Q: The target is phosphoribosylglycinamide formyltransferase: MKKTRIAVLISGSGTNLQSVIDKTESGYLPVEIACVISDRGDAFGLERARKHNISAFTVFPAGNASREDNEEAVIEVLMRYNVELVVLAGYMRLLTSRMIGRYRNRIINIHPSLLPSFPGTDGYGDAWRYGVKVSGCTVHFVDEGCDTGPIILQGVNPVEEIDTFESFRERGLSVEHRILPEAIKLYCEGRLVVDGRKVRIRGKE

The first template is an 81-residue minibinder: MSEEKKDERELLELARERFKAFQKIFKKELKKKKKSGGDTARIPLWPDLEPPITQKFSVKDIEVQLKDFSKQKKKVDKKLK

Folding the sequences together gives this model.
């Protein structure tokens, strides 16, 4: 099977990136992680990439440049590294319509809530403060909205009476580390069929 | 030292070197732009690539970024003590 060339975009510690690296190295994922891109120079996940000999780039959000100008360097890295699938894993910047159109149905994101509930930048915190009894994580294709694209997979994170926010979040991270690689694998196997707002998962042939 | 602590120290040392490299590149380009005038510059983030990948910055953004690199390097240095 031909390996799919992916890029992983991050803004922080990169625990999902580490999970993808680990599962690539174990042979579970038929991918090549061609590059890692961050919008922050202090994103610890960049060092994870370098430790594993993965090309790591920082494309800084310059305050006086348009989002499209800043995104030009991201797109150039993606094209230069022949990236087929873009994986957003804790990447906090909204993508422009140009990026989304160029990579239509080839950008996936992991979000720490059961979408459509609690979109945005603090899904764990919002769910916890709201007092949900059942939360979870969502992997979805990215469209022009904030966390609105068609859903690929969801994993459940039940809230237990003994939980603290930290234990809830830590269990949520374990769910993320399971379902994000699973979604990437389904993509690589050609098993994801987008039909309007729905994603059908084709059986193995 | 535990294996987790060794790994964290290694990552911190890599971060320190990355901030030093960014400081060097940004200072060089700021100096060139102050001589040539204008309000924007393209920073060659990875000059070893052919052609290099660049990103556009205003002079103000370069100065802000240099302060941030210094701040982040100081934080890493404290953790490495």
């Amino acid at each position: 099977m031909k390996k799919t060339r992916i890029a992983v975009l991050i803004s922080g510690s990169g625990t999902n990136l580490q999970s993808v690296i680990d599962k690539t190295e174990s042979g579970y994922l038929p991918v090549e992680i061609a590059c890692v891109i961050s919008d922050r120079g202090d994103a610890f996940g960049l060092e994870r990439a370098r430790k594993h000999n993965i090309s790591a780039f920082t494309v800084f959000p310059a305050g006086n440049a348009s989002r499209e100008d800043n995104e030009e360097a991201v797109i150039e890295v993606l094209m230069r590294y022949n990236v087929e699938l873009v994986v957003l894993a804790g990447y906090m910047r909204l993508l422009t319509s140009r990026m989304i159109g160029r990579y239509r149905n080839r950008i996936i994101n992991i979000h720490p809530s059961l979408l459509p509930s609690f979109p945005g930048t603090d899904g764990y915190g919002d769910a916890w403060r709201y007092g949900v009894k059942v939360s979870g994580c969502t992997v979805h294709f990215v469209d022009e909205g904030c966390d609105t694209g068609p859903i690929i997979l969801q994993g459940v994170n039940p809230v237990e009476e003994i939980d603290t926010f930290e234990s809830f979040r830590e269990r949520g991270l374990s769910v993320e580390h399971r379902i994000l690689p699973e979604a990437i694998k389904l993509y690589c196997e050609g098993r994801l069929v987008v039909d309007g707002r729905k994603v059908r998962i084709r059986g193995k042939e | 030292m535990s294996e987790e602590k060794k790994d964290e120290r290694e990552l911190l040392e890599l971060a320190r070197e990355r901030f030093k490299a960014f400081q060097k590149i940004f200072k060089k380009e700021l100096k060139k732009k102050k001589k040539s005038g204008g309000d924007t510059a393209r920073i060659p983030l990875w000059p070893d690539l052919e052609p290099p990948i660049t990103q556009k910055f205003s002079v103000k953004d370069i100065e802000v970024q240099l302060k941030d690199f210094s701040k982040q390097k100081k934080k890493v240095d404290k953790k490495l003590k």

Where does it sit?

A: It covers a target helix bearing Glu47, Arg50 and Lys51, a hydrophobic stretch with Phe57, Val59 and Phe60, and another helix bearing Glu76, Val77 and Arg80. All structures and outcomes here are computed predictions, untested by experiment.

Q: What does F22L do in the binder's first helix?

A: The modelled interface stays about level, so the template is kept. Phe22 rests against target Phe60, which the smaller leucine only grazes. Binder Leu45 picks up that ring, perhaps compensating.

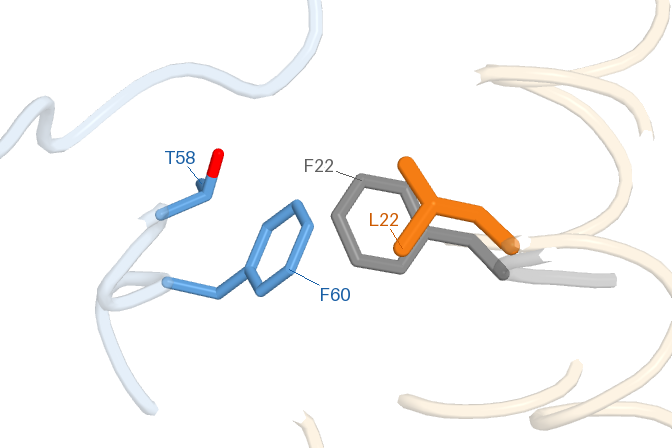
F22L, with the old side chain gray, the new one orange, and target Thr58 and Phe60 blue. Dashes in these pictures mark polar contacts in a single prediction; the text follows the consensus of the predictions, so the two can differ.

Q: And D61I, in the second helix?

A: The modelled interface deteriorates sharply. Asp61 touches target Ala62 and hydrogen-bonds to the backbone of target Gly63. Isoleucine's side chain cannot make that bond, and the mutant has no reliable placement.

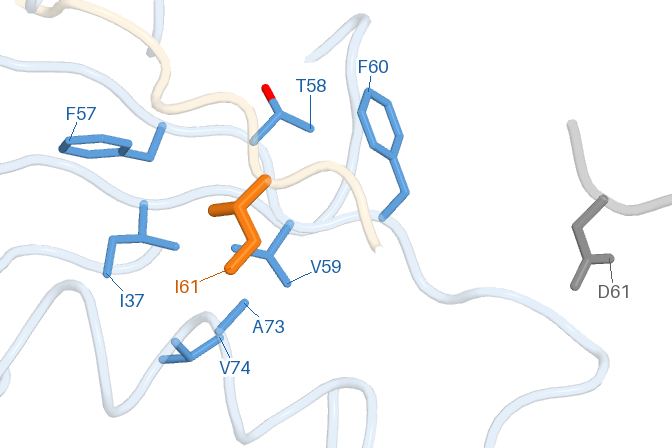
D61I laid onto the template's pose, near target Phe57, Val59 and Phe60.

Q: What about Q55V, in a binder strand?

A: It brings a large deterioration. Gln55 lies against target Val59 and Phe60, hydrogen-bonding to the latter's backbone and to target Asn70. Valine is short and nonpolar, which may be why no convincing pose emerges.

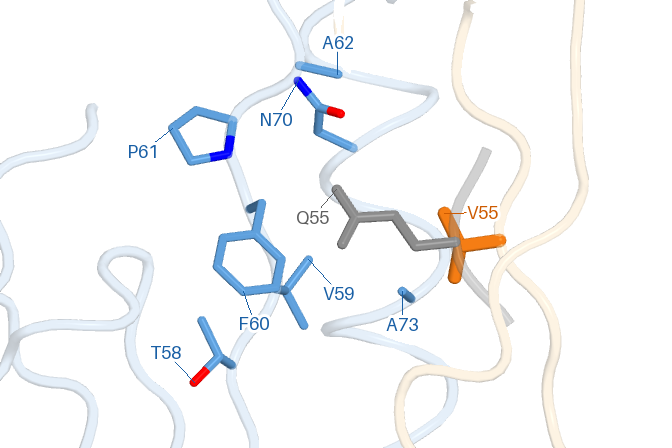
Q55V laid onto the template's pose, near target Val59, Phe60 and Asn70.

Q: How does F19I fare in the first helix?

A: There is little change, and it is not adopted. Phe19 covers target Gly41 and Asp42, whereas isoleucine just brushes Asp42, so the ring seems dispensable.

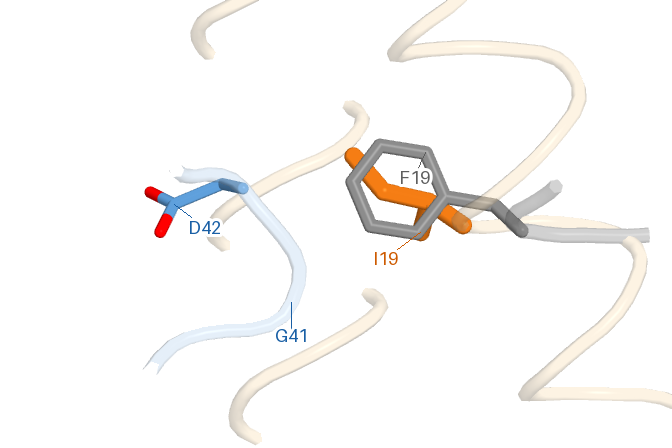
F19I beside target Gly41 and Asp42.

Q: What happens with Q55I?

A: The modelled interface deteriorates badly, leaving the pose uncertain. Isoleucine is larger than valine but equally unable to replace glutamine's hydrogen bonds, suggesting that hydrophobic bulk is no substitute.

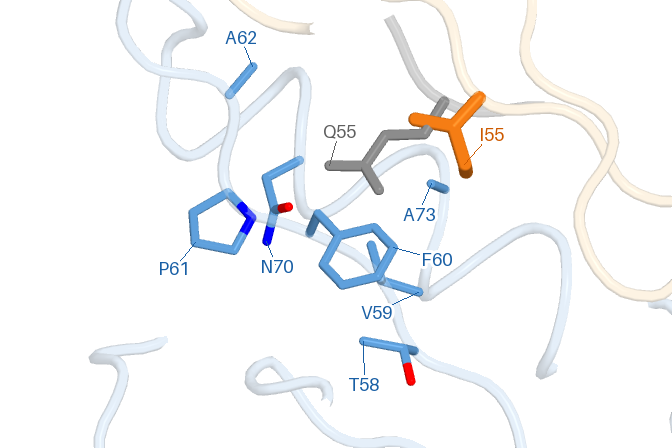
Q55I with target Val59, Phe60 and Asn70.

Q: And L14E, in the first helix?

A: The result is about even, and the template stands. Leu14 leans on target Glu47, while glutamate finds no lasting partner. The binder shifts, trading its salt bridges to target Lys51 for contacts near its own N-terminus, which may offset the loss.

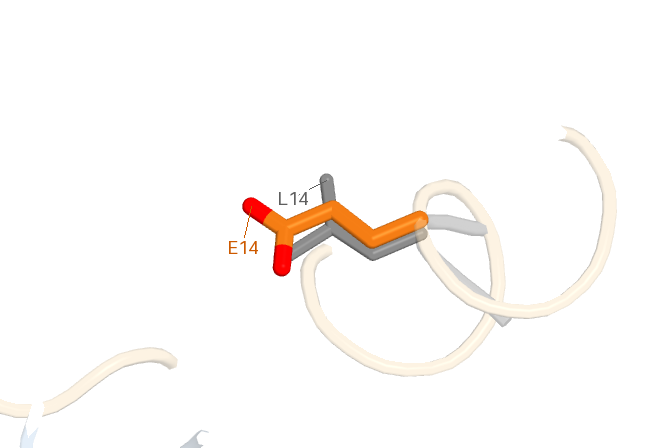
L14E, with the old binder laid onto the new pose.

Q: What does F69W do in the second helix?

A: The modelled interface deteriorates. Phe69 is one of several binder residues surrounding target Phe60. The larger tryptophan may not fit there, though the mutant's placement is too uncertain to tell.

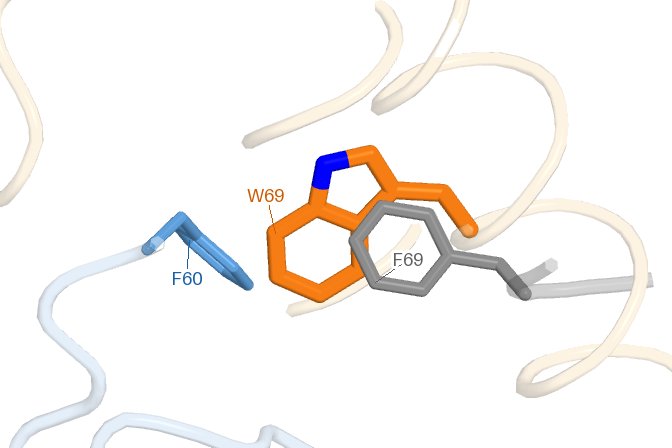
F69W beside target Phe60.

Q: How about F22M?

A: The modelled interface improves, and this mutant becomes the template. Methionine keeps the contact with target Phe60, while binder Leu45 joins it and binder Trp46 reaches target Val59 and Val77, although some other contacts lapse. A long, flexible side chain may preserve the reach that leucine lacks while letting its neighbours settle.

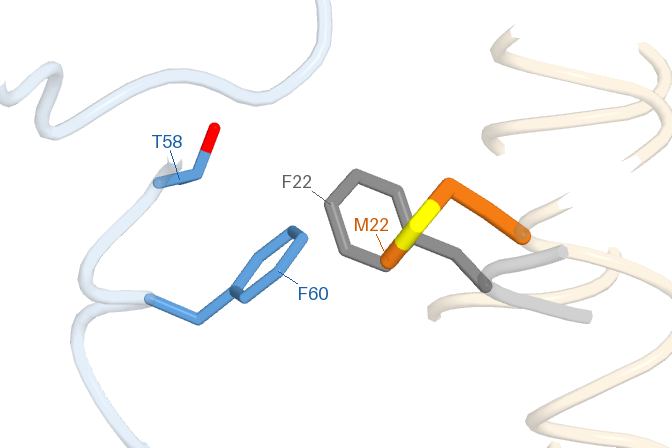
F22M with target Thr58 and Phe60.

Q: What follows from I53R, in the binder's loop?

A: A deterioration of the modelled interface. Ile53 nestles against target Glu76, Val77 and Arg80. Arginine exchanges that packing for a salt bridge to Glu76, apparently a poor trade.

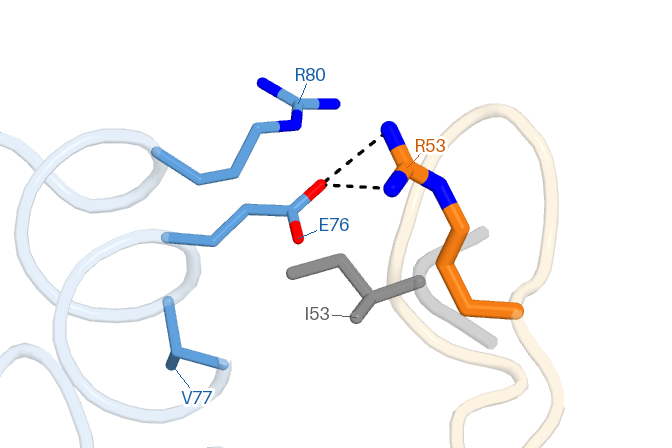
I53R with target Glu76, Val77 and Arg80.

Q: And Q55K?

A: The modelled interface deteriorates greatly, with no dependable pose. In this template Gln55 still hydrogen-bonds to the backbone of target Phe60. Lysine is long and polar too, so the neutral amide itself probably matters.

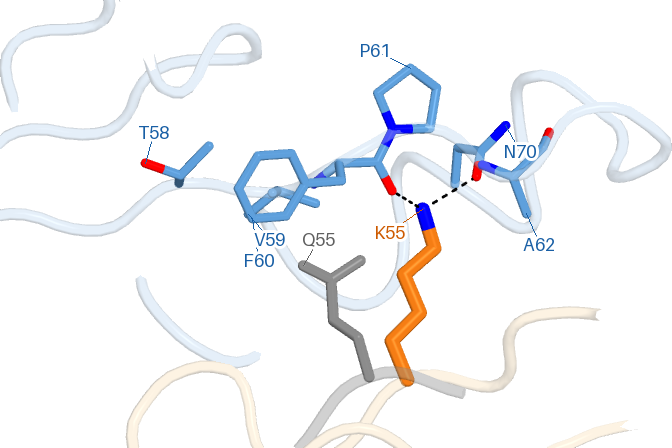
Q55K with target Val59, Phe60 and Asn70.

Q: What does I53F do?

A: It makes the modelled interface deteriorate. The ring keeps isoleucine's contacts with target Glu76 and Val77 and adds target Val59 and Ala73, but leaves target Arg80. Both replacements at this position lose Arg80, hinting that isoleucine's shape suits the spot.

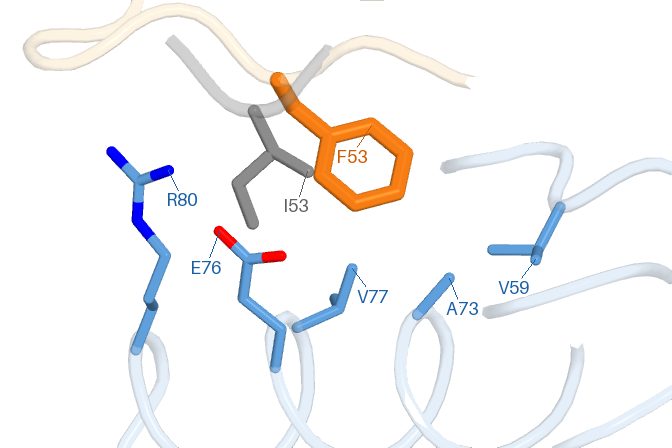
I53F with target Val59, Ala73, Glu76, Val77 and Arg80.

Q: What about D48F, in the same loop?

A: The modelled interface improves greatly, making this the new template. Asp48 hydrogen-bonds to target Ser55 and touches target Phe57, yet phenylalanine has no stable target contact, so its own contacts do not explain the gain. The effect may be indirect: binder Leu45 moves from target Phe60 to target Phe57, and binder Leu11 and Leu14 gain packing against target Phe44 and Arg50, respectively.

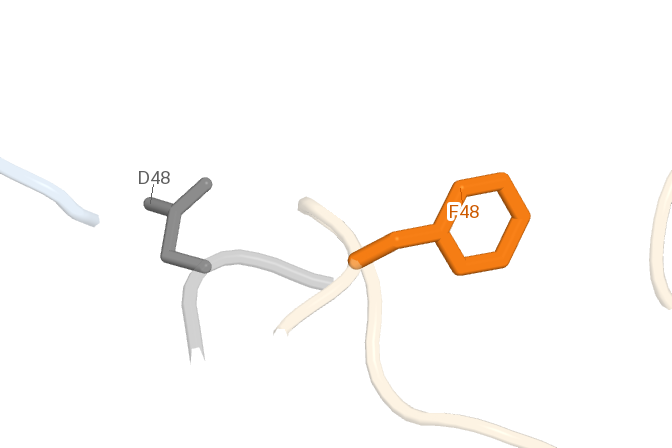
D48F, with the old binder laid onto the new pose.

Q: How does L14E fare on this template?

A: Here the modelled interface deteriorates steeply. Leu14 now lies against target Glu47, Arg50 and Lys51, with a backbone hydrogen bond to Arg50. Glutamate holds none of these, and the binder shifts, breaking its salt bridges to Lys51. Repulsion from Glu47 may contribute, and the mutation probably costs more than before because leucine is doing more.

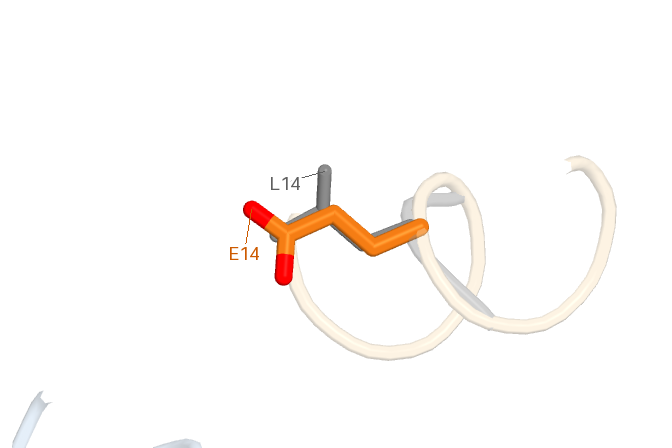
L14E, with the previous binder superimposed on the mutant's pose.

Q: And M22W?

A: The deterioration is large. Tryptophan retains methionine's contact with target Phe60 and adds target Gly41 and Thr58, but binder Leu14 loses its hold on target Arg50. The extra bulk may displace the first helix, outweighing the local gains.

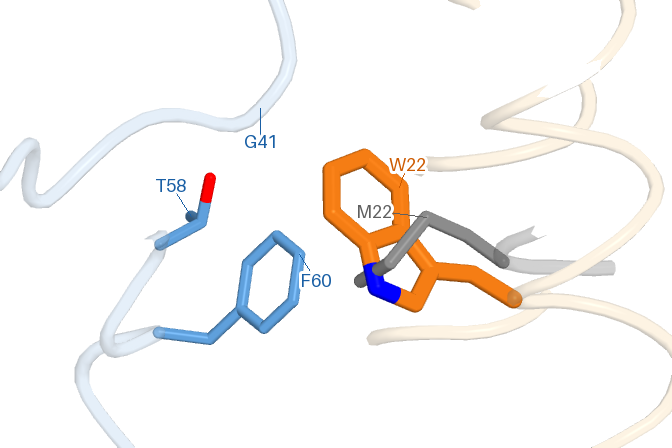
M22W with target Gly41, Thr58 and Phe60.

Q: What does P52V do in the loop?

A: The modelled interface deteriorates severely. Pro52 only skims target Arg80, and valine makes no consistent contact. Further away, binder Met22 parts from target Phe60 and binder Pro47 from target Phe57. Proline restricts the backbone, so its role may be to shape the loop.

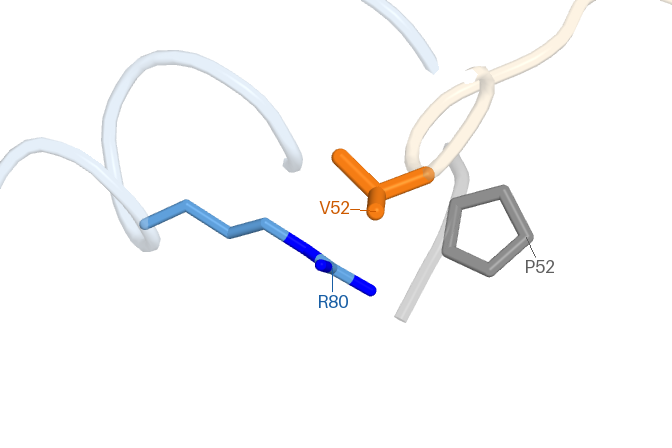
P52V beside target Arg80.

Q: And P51G, next to it?

A: With glycine, the modelled interface deteriorates heavily. Pro51 sits against target Arg80 and hydrogen-bonds to it through the backbone. Glycine loses both interactions, and binder Leu49 comes away from target Phe57 and Tyr81, plausibly because the loop is looser.

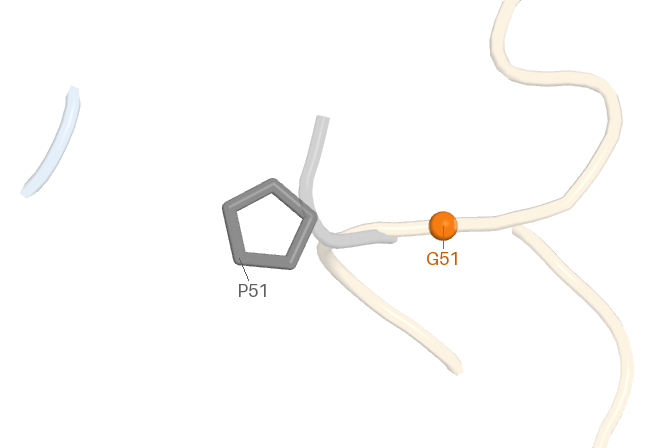
P51G, with the old binder laid onto the new pose.

Q: Which design comes out best overall?

A: The one carrying F22M and D48F, whose modelled interface is confidently predicted and much improved over the start: MSEEKKDERELLELARERFKAMQKIFKKELKKKKKSGGDTARIPLWPFLEPPITQKFSVKDIEVQLKDFSKQKKKVDKKLK

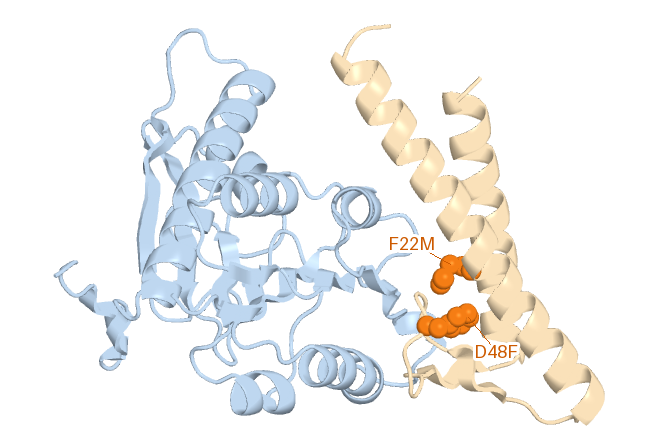
The final complex, with the target pale blue, the binder pale orange, and the side chains changed by F22M and D48F as orange spheres.

Q: So what does this target want from a binder?

A: Along the target's charged helix, the predictions favor leucines flanked by complementary charges. Binder Leu11 and Leu14 provide packing, binder Asp7 and Glu10 pair with target Lys51, and binder Arg18 pairs with target Glu47.

Around target Phe60, they favor a hydrophobic cluster of binder Met22, Phe26, Phe57 and Phe69, with the amide of binder Gln55 bonding to the target backbone. Tryptophan at binder position 22 or 69 is disfavored, as are valine, isoleucine and lysine at 55.

In the binder's loop, Leu45, Pro47 and Leu49 cover target Phe57, while binder Pro51 and Ile53 meet target Arg80. The predictions favor phenylalanine over aspartate at binder position 48, prolines at 51 and 52, and isoleucine over arginine or phenylalanine at 53. Elsewhere in the binder, they argue against isoleucine at 61 and, once Leu14 is well packed, against glutamate in its place.